# Shaping a minibinder against arsenate reductase

The starting design is a helical minibinder of 93 residues that lays its first helix across arsenate reductase from Pseudomonadota. All structures and binding effects described here are computed, and none has been measured.

Target sequence: MSQKVRVYHNPGCSKCRLTMEILDDKGVDTSVIEYLNTPPNHDELNEMLDLLGVEPREIMRKHEAPYRENGLDDPGLSREQLIQAMIEHPILMERPIIINGNKATIGRPPEKVLDIL

Starting binder: SRRAIIRFLDYHYEDIHDLHNDTWDLQDEMEEKPATRAALRKAKAAYRIARVLRFLLNLVRGNPKFKELIEKVERAYTAAGELIVDIERRLAQ

Computed backbone of the complex, before any changes:
Amino acid sequence: MSQKVRVYHNPGCSKCRLTMEILDDKGVDTSVIEYLNTPPNHDELNEMLDLLGVEPREIMRKHEAPYRENGLDDPGLSREQLIQAMIEHPILMERPIIINGNKATIGRPPEKVLDIL
Amino acid sequence: SRRAIIRFLDYHYEDIHDLHNDTWDLQDEMEEKPATRAALRKAKAAYRIARVLRFLLNLVRGNPKFKELIEKVERAYTAAGELIVDIERRLAQ
Repeated sequence: MSQKVRVYHNPGCSKCRLTMEILDDKGVDTSVIEYLNTPPNHDELNEMLDLLGVEPREIMRKHEAPYRENGLDDPGLSREQLIQAMIEHPILMERPIIINGNKATIGRPPEKVLDIL
Repeated sequence: SRRAIIRFLDYHYEDIHDLHNDTWDLQDEMEEKPATRAALRKAKAAYRIARVLRFLLNLVRGNPKFKELIEKVERAYTAAGELIVDIERRLAQ
């Protein structure tokens, strides 16, 4: 059995819904994670960042209230502190994030998911 | 109908949050990048969308579910309007 493609998903977001339509049209087996209800843990966020090849702030929604309220633009904050902030405030996470084995992408636009299939 | 408006707003709830975040991201970019016609088109699109959303949200203003959306759309509307003025001024130079 091939491993399922993991999708960090918010059903209220049209880009998440369209990404799922693309995956369904391709017959891709998916594991859907509603990250606002079930935040990724530290290892999952580290894996996500490493596979995307980005620093934490590159997947953070900087204009959500928790970003300002917790002073997350402070350059003295560590990677670990920023990851912890996303665990505590999952609304900060950009979406959708799609992981297929050792490849990951952000589905903005949704068609980027095709690059990692 | 009012019910149709509520369904539309609910279906696009997170997309409205995206409007707010994307508009402020564009404002941040304009502090670091030269003005372009593409940036102006984005600001104008955001402004027009925010105007429609302001109208729809006003029709359901008493519904507490949409209080946060009302606030974010007002902020996006203001930011997009200021971006249009700023970008047009810079392109005219």

At one end of the interface, binder residues Y11, E14 and D15 meet the target stretch from N10 to R17, where a loop runs into a helix. In the middle, binder D18 faces target R61, R95 and R108. Farther along, binder H20, N21, W24, D25 and D28 gather around the target's loop residue H63. Helix 3 of the binder brings E68 and K72 close to target E64. This design is the first incumbent, the best so far, on which a trial is built and against which it is judged.

## Trial 1: Y11D

Binder Y11 rests against target R17 and forms a hydrogen bond with it. The replacement is a short, acidic aspartate.

Predicted affinity decreases. The variant has no reliable bound arrangement, so its contacts cannot be read. Although aspartate complements arginine in charge, it probably lacks the reach and surface of the tyrosine ring.

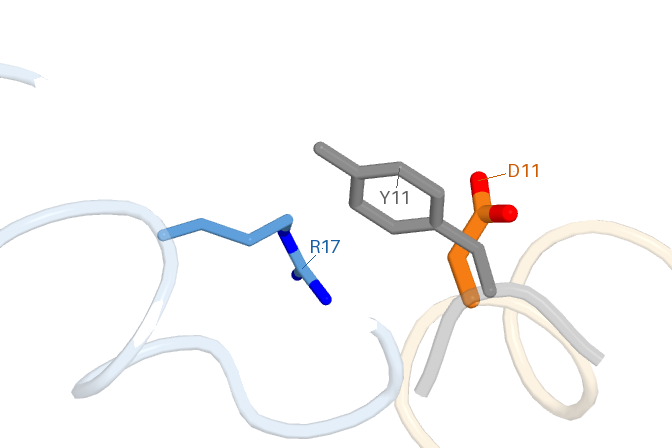
Y11D beside target R17, with the old side chain in gray, the new one in orange and the target in blue. In every panel, a dashed line is a polar contact in that particular model; a bond that most other predictions lack is treated as absent in the text.

## Trial 2: E14R

Binder E14 lies against target N10, G12 and C13, shares a backbone hydrogen bond with G12 and forms a salt bridge with R95. Arginine reverses its charge.

The result is a large predicted loss, with no dependable placement of the binder. A long, positive side chain would likely repel target R95 and crowd the loop.

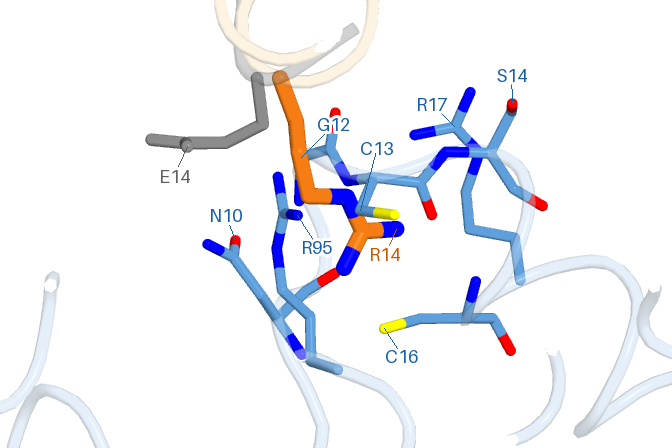
E14R laid onto the incumbent's pose, near target N10, G12, C13 and R95.

## Trial 3: D18E+D25N

Binder D18, which forms salt bridges with target R61, R95 and R108, grows by one methylene group. Binder D25, hydrogen-bonded to target H63, becomes a neutral amide.

The calculation strongly disfavors the pair and leaves the new contacts uncertain. The longer acid may fit poorly among the arginines, or the amide may be a weaker partner for the histidine; the two effects cannot be separated.

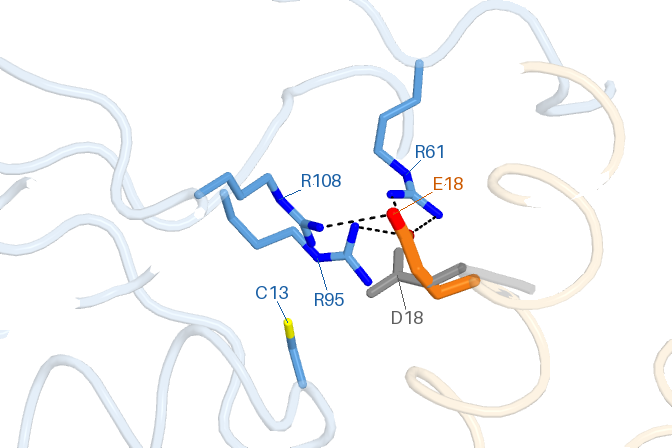
D18E among target C13, R61, R95 and R108.

## Trial 4: D18P

Proline takes the place of binder D18, the helix 1 aspartate paired with three target arginines.

The modelled interface deteriorates sharply, and no trustworthy pose emerges. Proline has neither a negative charge nor a backbone amide hydrogen, so it plausibly disturbs the helix as well as giving up the salt bridges.

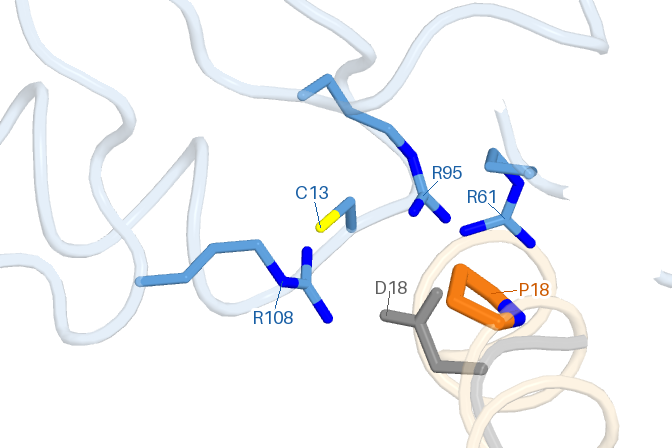
D18P superimposed on the incumbent's pose, with target R61, R95 and R108.

## Trial 5: D22E

Binder D22, on helix 1, only grazes target R108. Glutamate keeps the charge and extends its reach.

This brings a predicted loss, and the bound geometry is unclear. The marginal contact of the original residue does not explain the result.

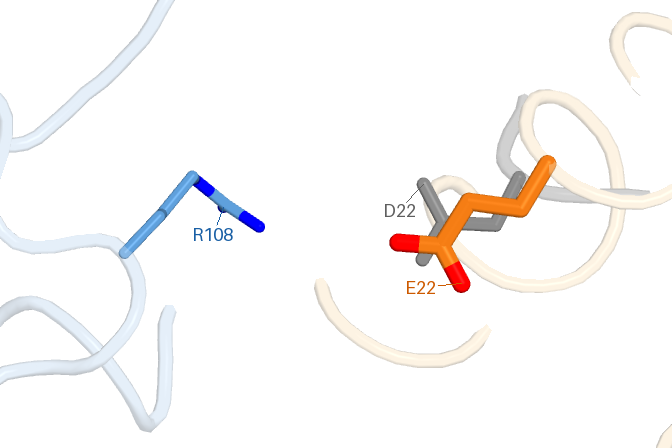
D22E next to target R108.

## Trial 6: D15Y

Binder D15 sits against target C13 and S14, hydrogen-bonds to both the backbone and side chain of S14, and forms a salt bridge with R17. Tyrosine puts an aromatic ring in its place.

Predicted affinity decreases steeply, without a settled pose to inspect. A small carboxylate suits the beginning of a target helix, where backbone amides are exposed, and a bulky neutral ring probably cannot reproduce that fit.

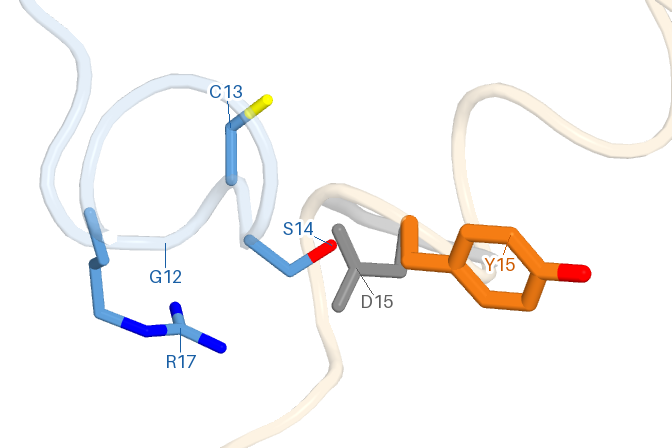
D15Y laid onto the incumbent's pose, beside target G12, C13, S14 and R17.

## Trial 7: D25K

Binder D25, a hydrogen-bond partner of target H63, becomes a long, positive lysine.

The replacement is heavily disfavored by the calculation, and its contacts remain unresolved. Charged lysine cannot accept a hydrogen bond from histidine, and it may also be unwelcome near this arginine-rich surface.

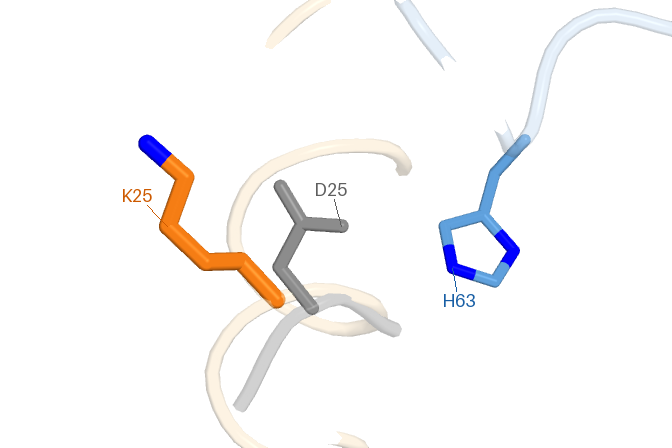
D25K superimposed on the incumbent's pose, with target H63.

## Trial 8: H17E

On helix 1, binder H17 makes only glancing contact with target R61 and E64. Glutamate introduces a negative charge near both.

The modelled interface deteriorates. With no reliable pose, one can only suggest that repulsion from target E64 outweighs attraction to R61.

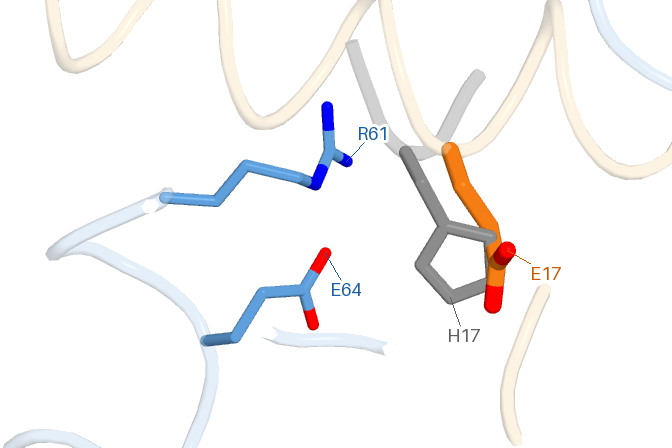
H17E near target R61 and E64.

## Trial 9: E14Y+N21S

Tyrosine replaces binder E14 beside the target's G12 loop and R95. Serine shortens binder N21, which touches target R61 and H63 and hydrogen-bonds to E64 and the H63 backbone.

Together they decrease predicted affinity, and the binder's position is uncertain. Loss of the salt bridge at position 14 and reduced reach at position 21 are both plausible causes.

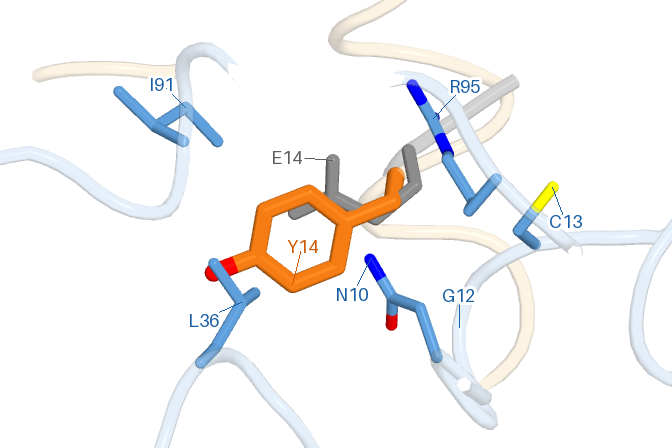
E14Y with target N10, G12, C13, I91 and R95.

## Trial 10: D25A

Alanine removes the carboxylate through which binder D25 hydrogen-bonds to target H63.

A predicted loss follows, with no well-defined complex. Alanine and lysine both remove the acceptor, which suggests that this bond matters; the larger loss with lysine may reflect its added charge or bulk. The starting design remains the incumbent.

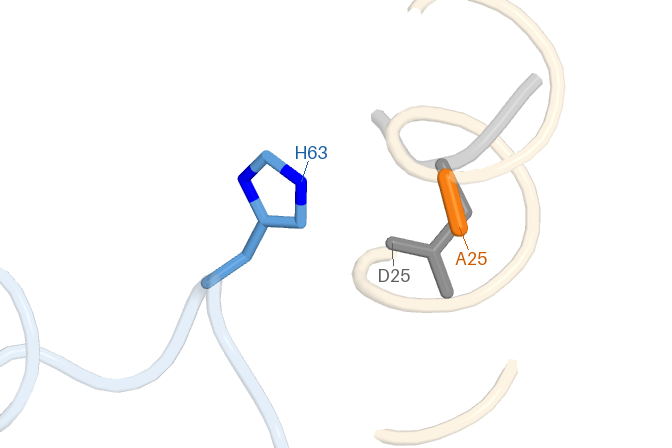
D25A opposite target H63.

## Trial 11: W24M

Binder W24 leans on target H63. Methionine exchanges its broad, rigid ring system for a slimmer nonpolar chain.

Predicted affinity increases, and W24M is carried forward. M24 lies against the same histidine, so the contacts alone do not explain the gain. A flexible side chain may settle more easily around that ring.

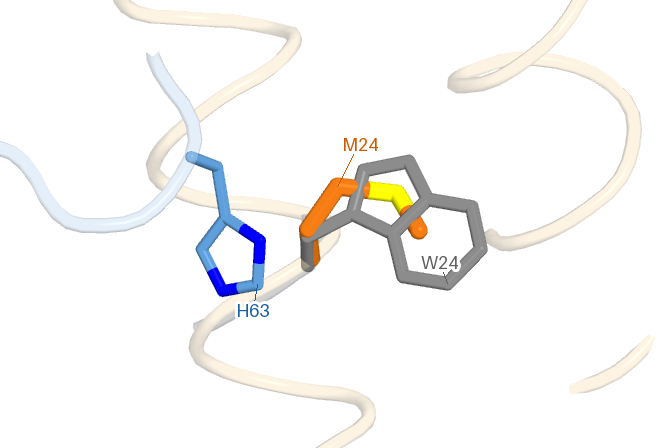
W24M against target H63.

## Trial 12: H20Y+K72L

In the new incumbent, binder H20 only brushes target H63, while binder K72 on helix 3 forms a salt bridge with target E64. They become tyrosine and leucine, respectively.

The modelled interface improves, and both replacements join the incumbent. Y20 rests against target H63 and hydrogen-bonds to its backbone, whereas L72 has no persistent target contact. Elsewhere, binder H17 now touches and hydrogen-bonds to target E64, target R61 switches its salt bridge from binder D18 to E14, and binder D15 loses its packing against target C13. A closer hold on the H63 loop may outweigh the lost lysine salt bridge, but neither replacement can be credited alone.

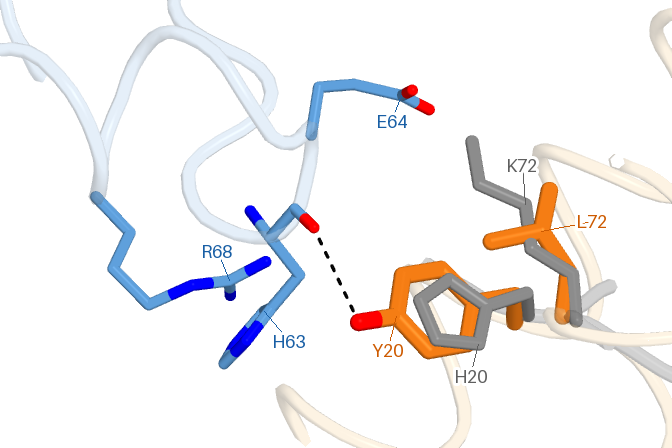
H20Y+K72L with target H63, E64 and R68.

## Trial 13: E14Q+M24L

Binder E14, now paired with both target R61 and R95, becomes a neutral glutamine of similar size. Binder M24, against target H63, becomes a branched leucine.

The predicted loss is large, and the new contacts cannot be assigned. Removing the charge beside two arginines is a likely cause, although leucine may contribute.

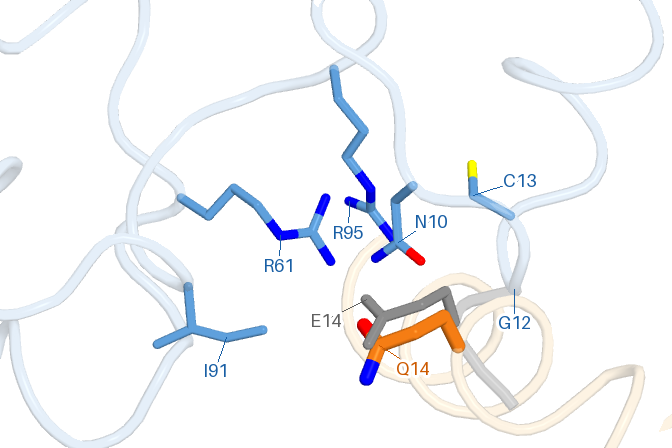
E14Q among target N10, G12, C13, R61 and R95.

## Trial 14: D18F+Y20F

Binder D18 forms salt bridges with target R95 and R108, close to the like-charged E94. Binder Y20 contacts target H63 and bonds to its backbone. Both become phenylalanine.

Predicted affinity decreases greatly, leaving no credible pose. Position 18 now offers a nonpolar ring to a charged cluster, and position 20 loses its hydroxyl. Either could matter, though every variant that alters D18 shows a large loss.

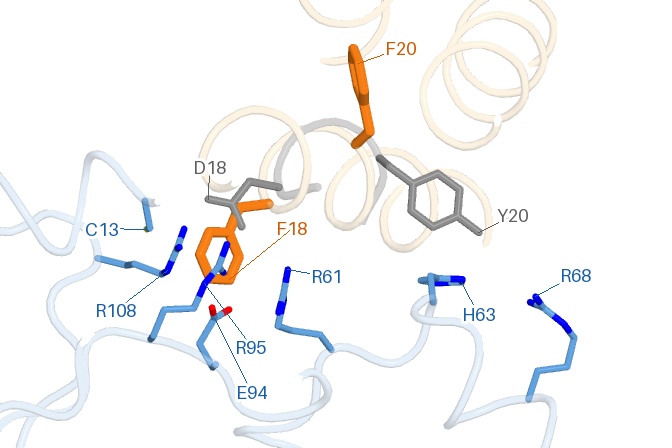
D18F+Y20F laid onto the incumbent's pose, with target H63, E94, R95 and R108.

## Trial 15: N21K

Binder N21 hydrogen-bonds to target E64 and the backbone of H63. Lysine is longer and positively charged.

The calculation disfavors it by a wide margin and gives no firm bound geometry. Lysine could in principle pair with target E64, but the compact amide probably fits this loop better, consistent with the loss in the pair containing N21S.

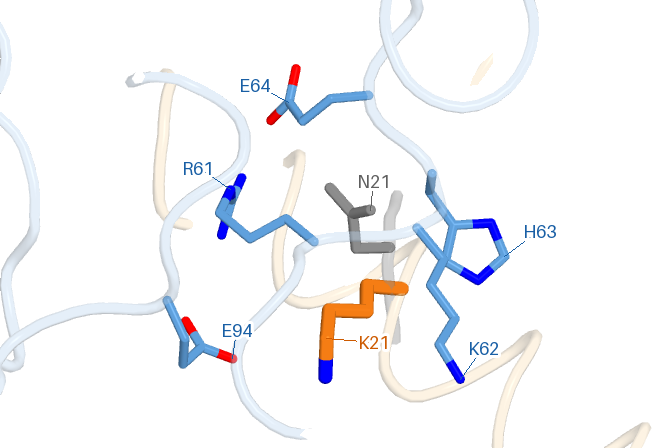
N21K beside target R61, K62, H63 and E64.

## Trial 16: E14D

Binder E14 lies along target N10, G12 and C13, forms salt bridges with R61 and R95, and makes backbone hydrogen bonds involving G12 and R95. Aspartate keeps the charge on a chain one methylene shorter.

The predicted gain is large, and E14D is kept. D14 preserves those contacts and adds a hydrogen bond to target N10. Its neighbor D15 gains a backbone-to-backbone hydrogen bond with target G12 and touches C13 again. The shorter acid seems to let helix 1 sit more snugly against the loop while still reaching both arginines.

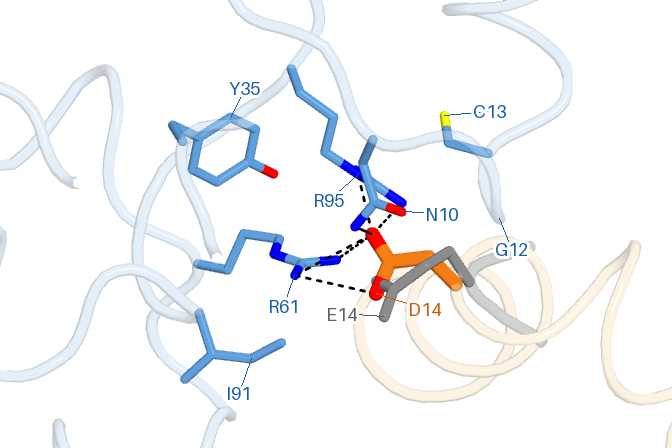
E14D with target N10, G12, C13, R61 and R95.

## The resulting design: E14D+H20Y+W24M+K72L

The best design overall carries these four replacements. It is strongly favored over the start by the calculation, and its interface is predicted with confidence.

Final binder: SRRAIIRFLDYHYDDIHDLYNDTMDLQDEMEEKPATRAALRKAKAAYRIARVLRFLLNLVRGNPKFKELIELVERAYTAAGELIVDIERRLAQ

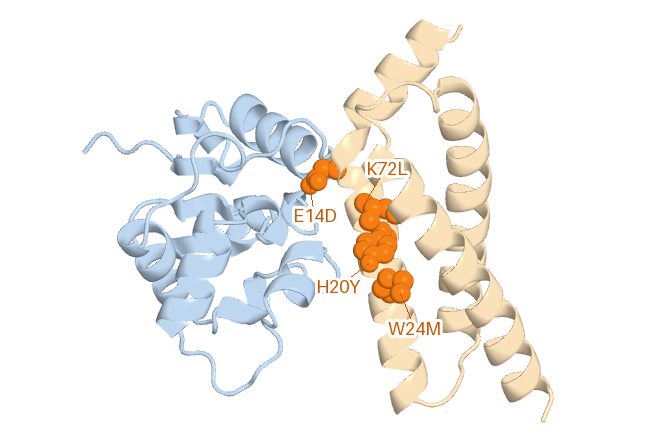
The whole final complex, with the target in pale blue, the binder in pale orange and the side chains of E14D+H20Y+W24M+K72L as orange spheres.

## What this target wants from a binder

The predictions favor a helix with short acids at binder positions 14, 15 and 18. D14 engages the target's G12 loop, R61 and R95; D15 meets target S14 and R17; and D18 pairs with target R95 and R108. Beside target R17, binder position 11 does better with tyrosine than with another aspartate.

Around target H63 and E64, the calculation prefers a mixture of packing and hydrogen bonding: binder H17, a compact amide at 21, flexible methionine at 24 and aspartate at 25. Tyrosine at 20 is favored together with leucine at 72. Binder D28 also bonds to target H63 but is untested.

The predictions argue against positive side chains at binder positions 14, 21 and 25, aromatic rings in place of the central acids, and proline at 18, although some of that evidence comes from paired replacements. Negative charge alone is not enough, since glutamate is disfavored at 17 and 22. The modelled interface rewards acids of the right length, placed where the target's arginines and backbone can meet them.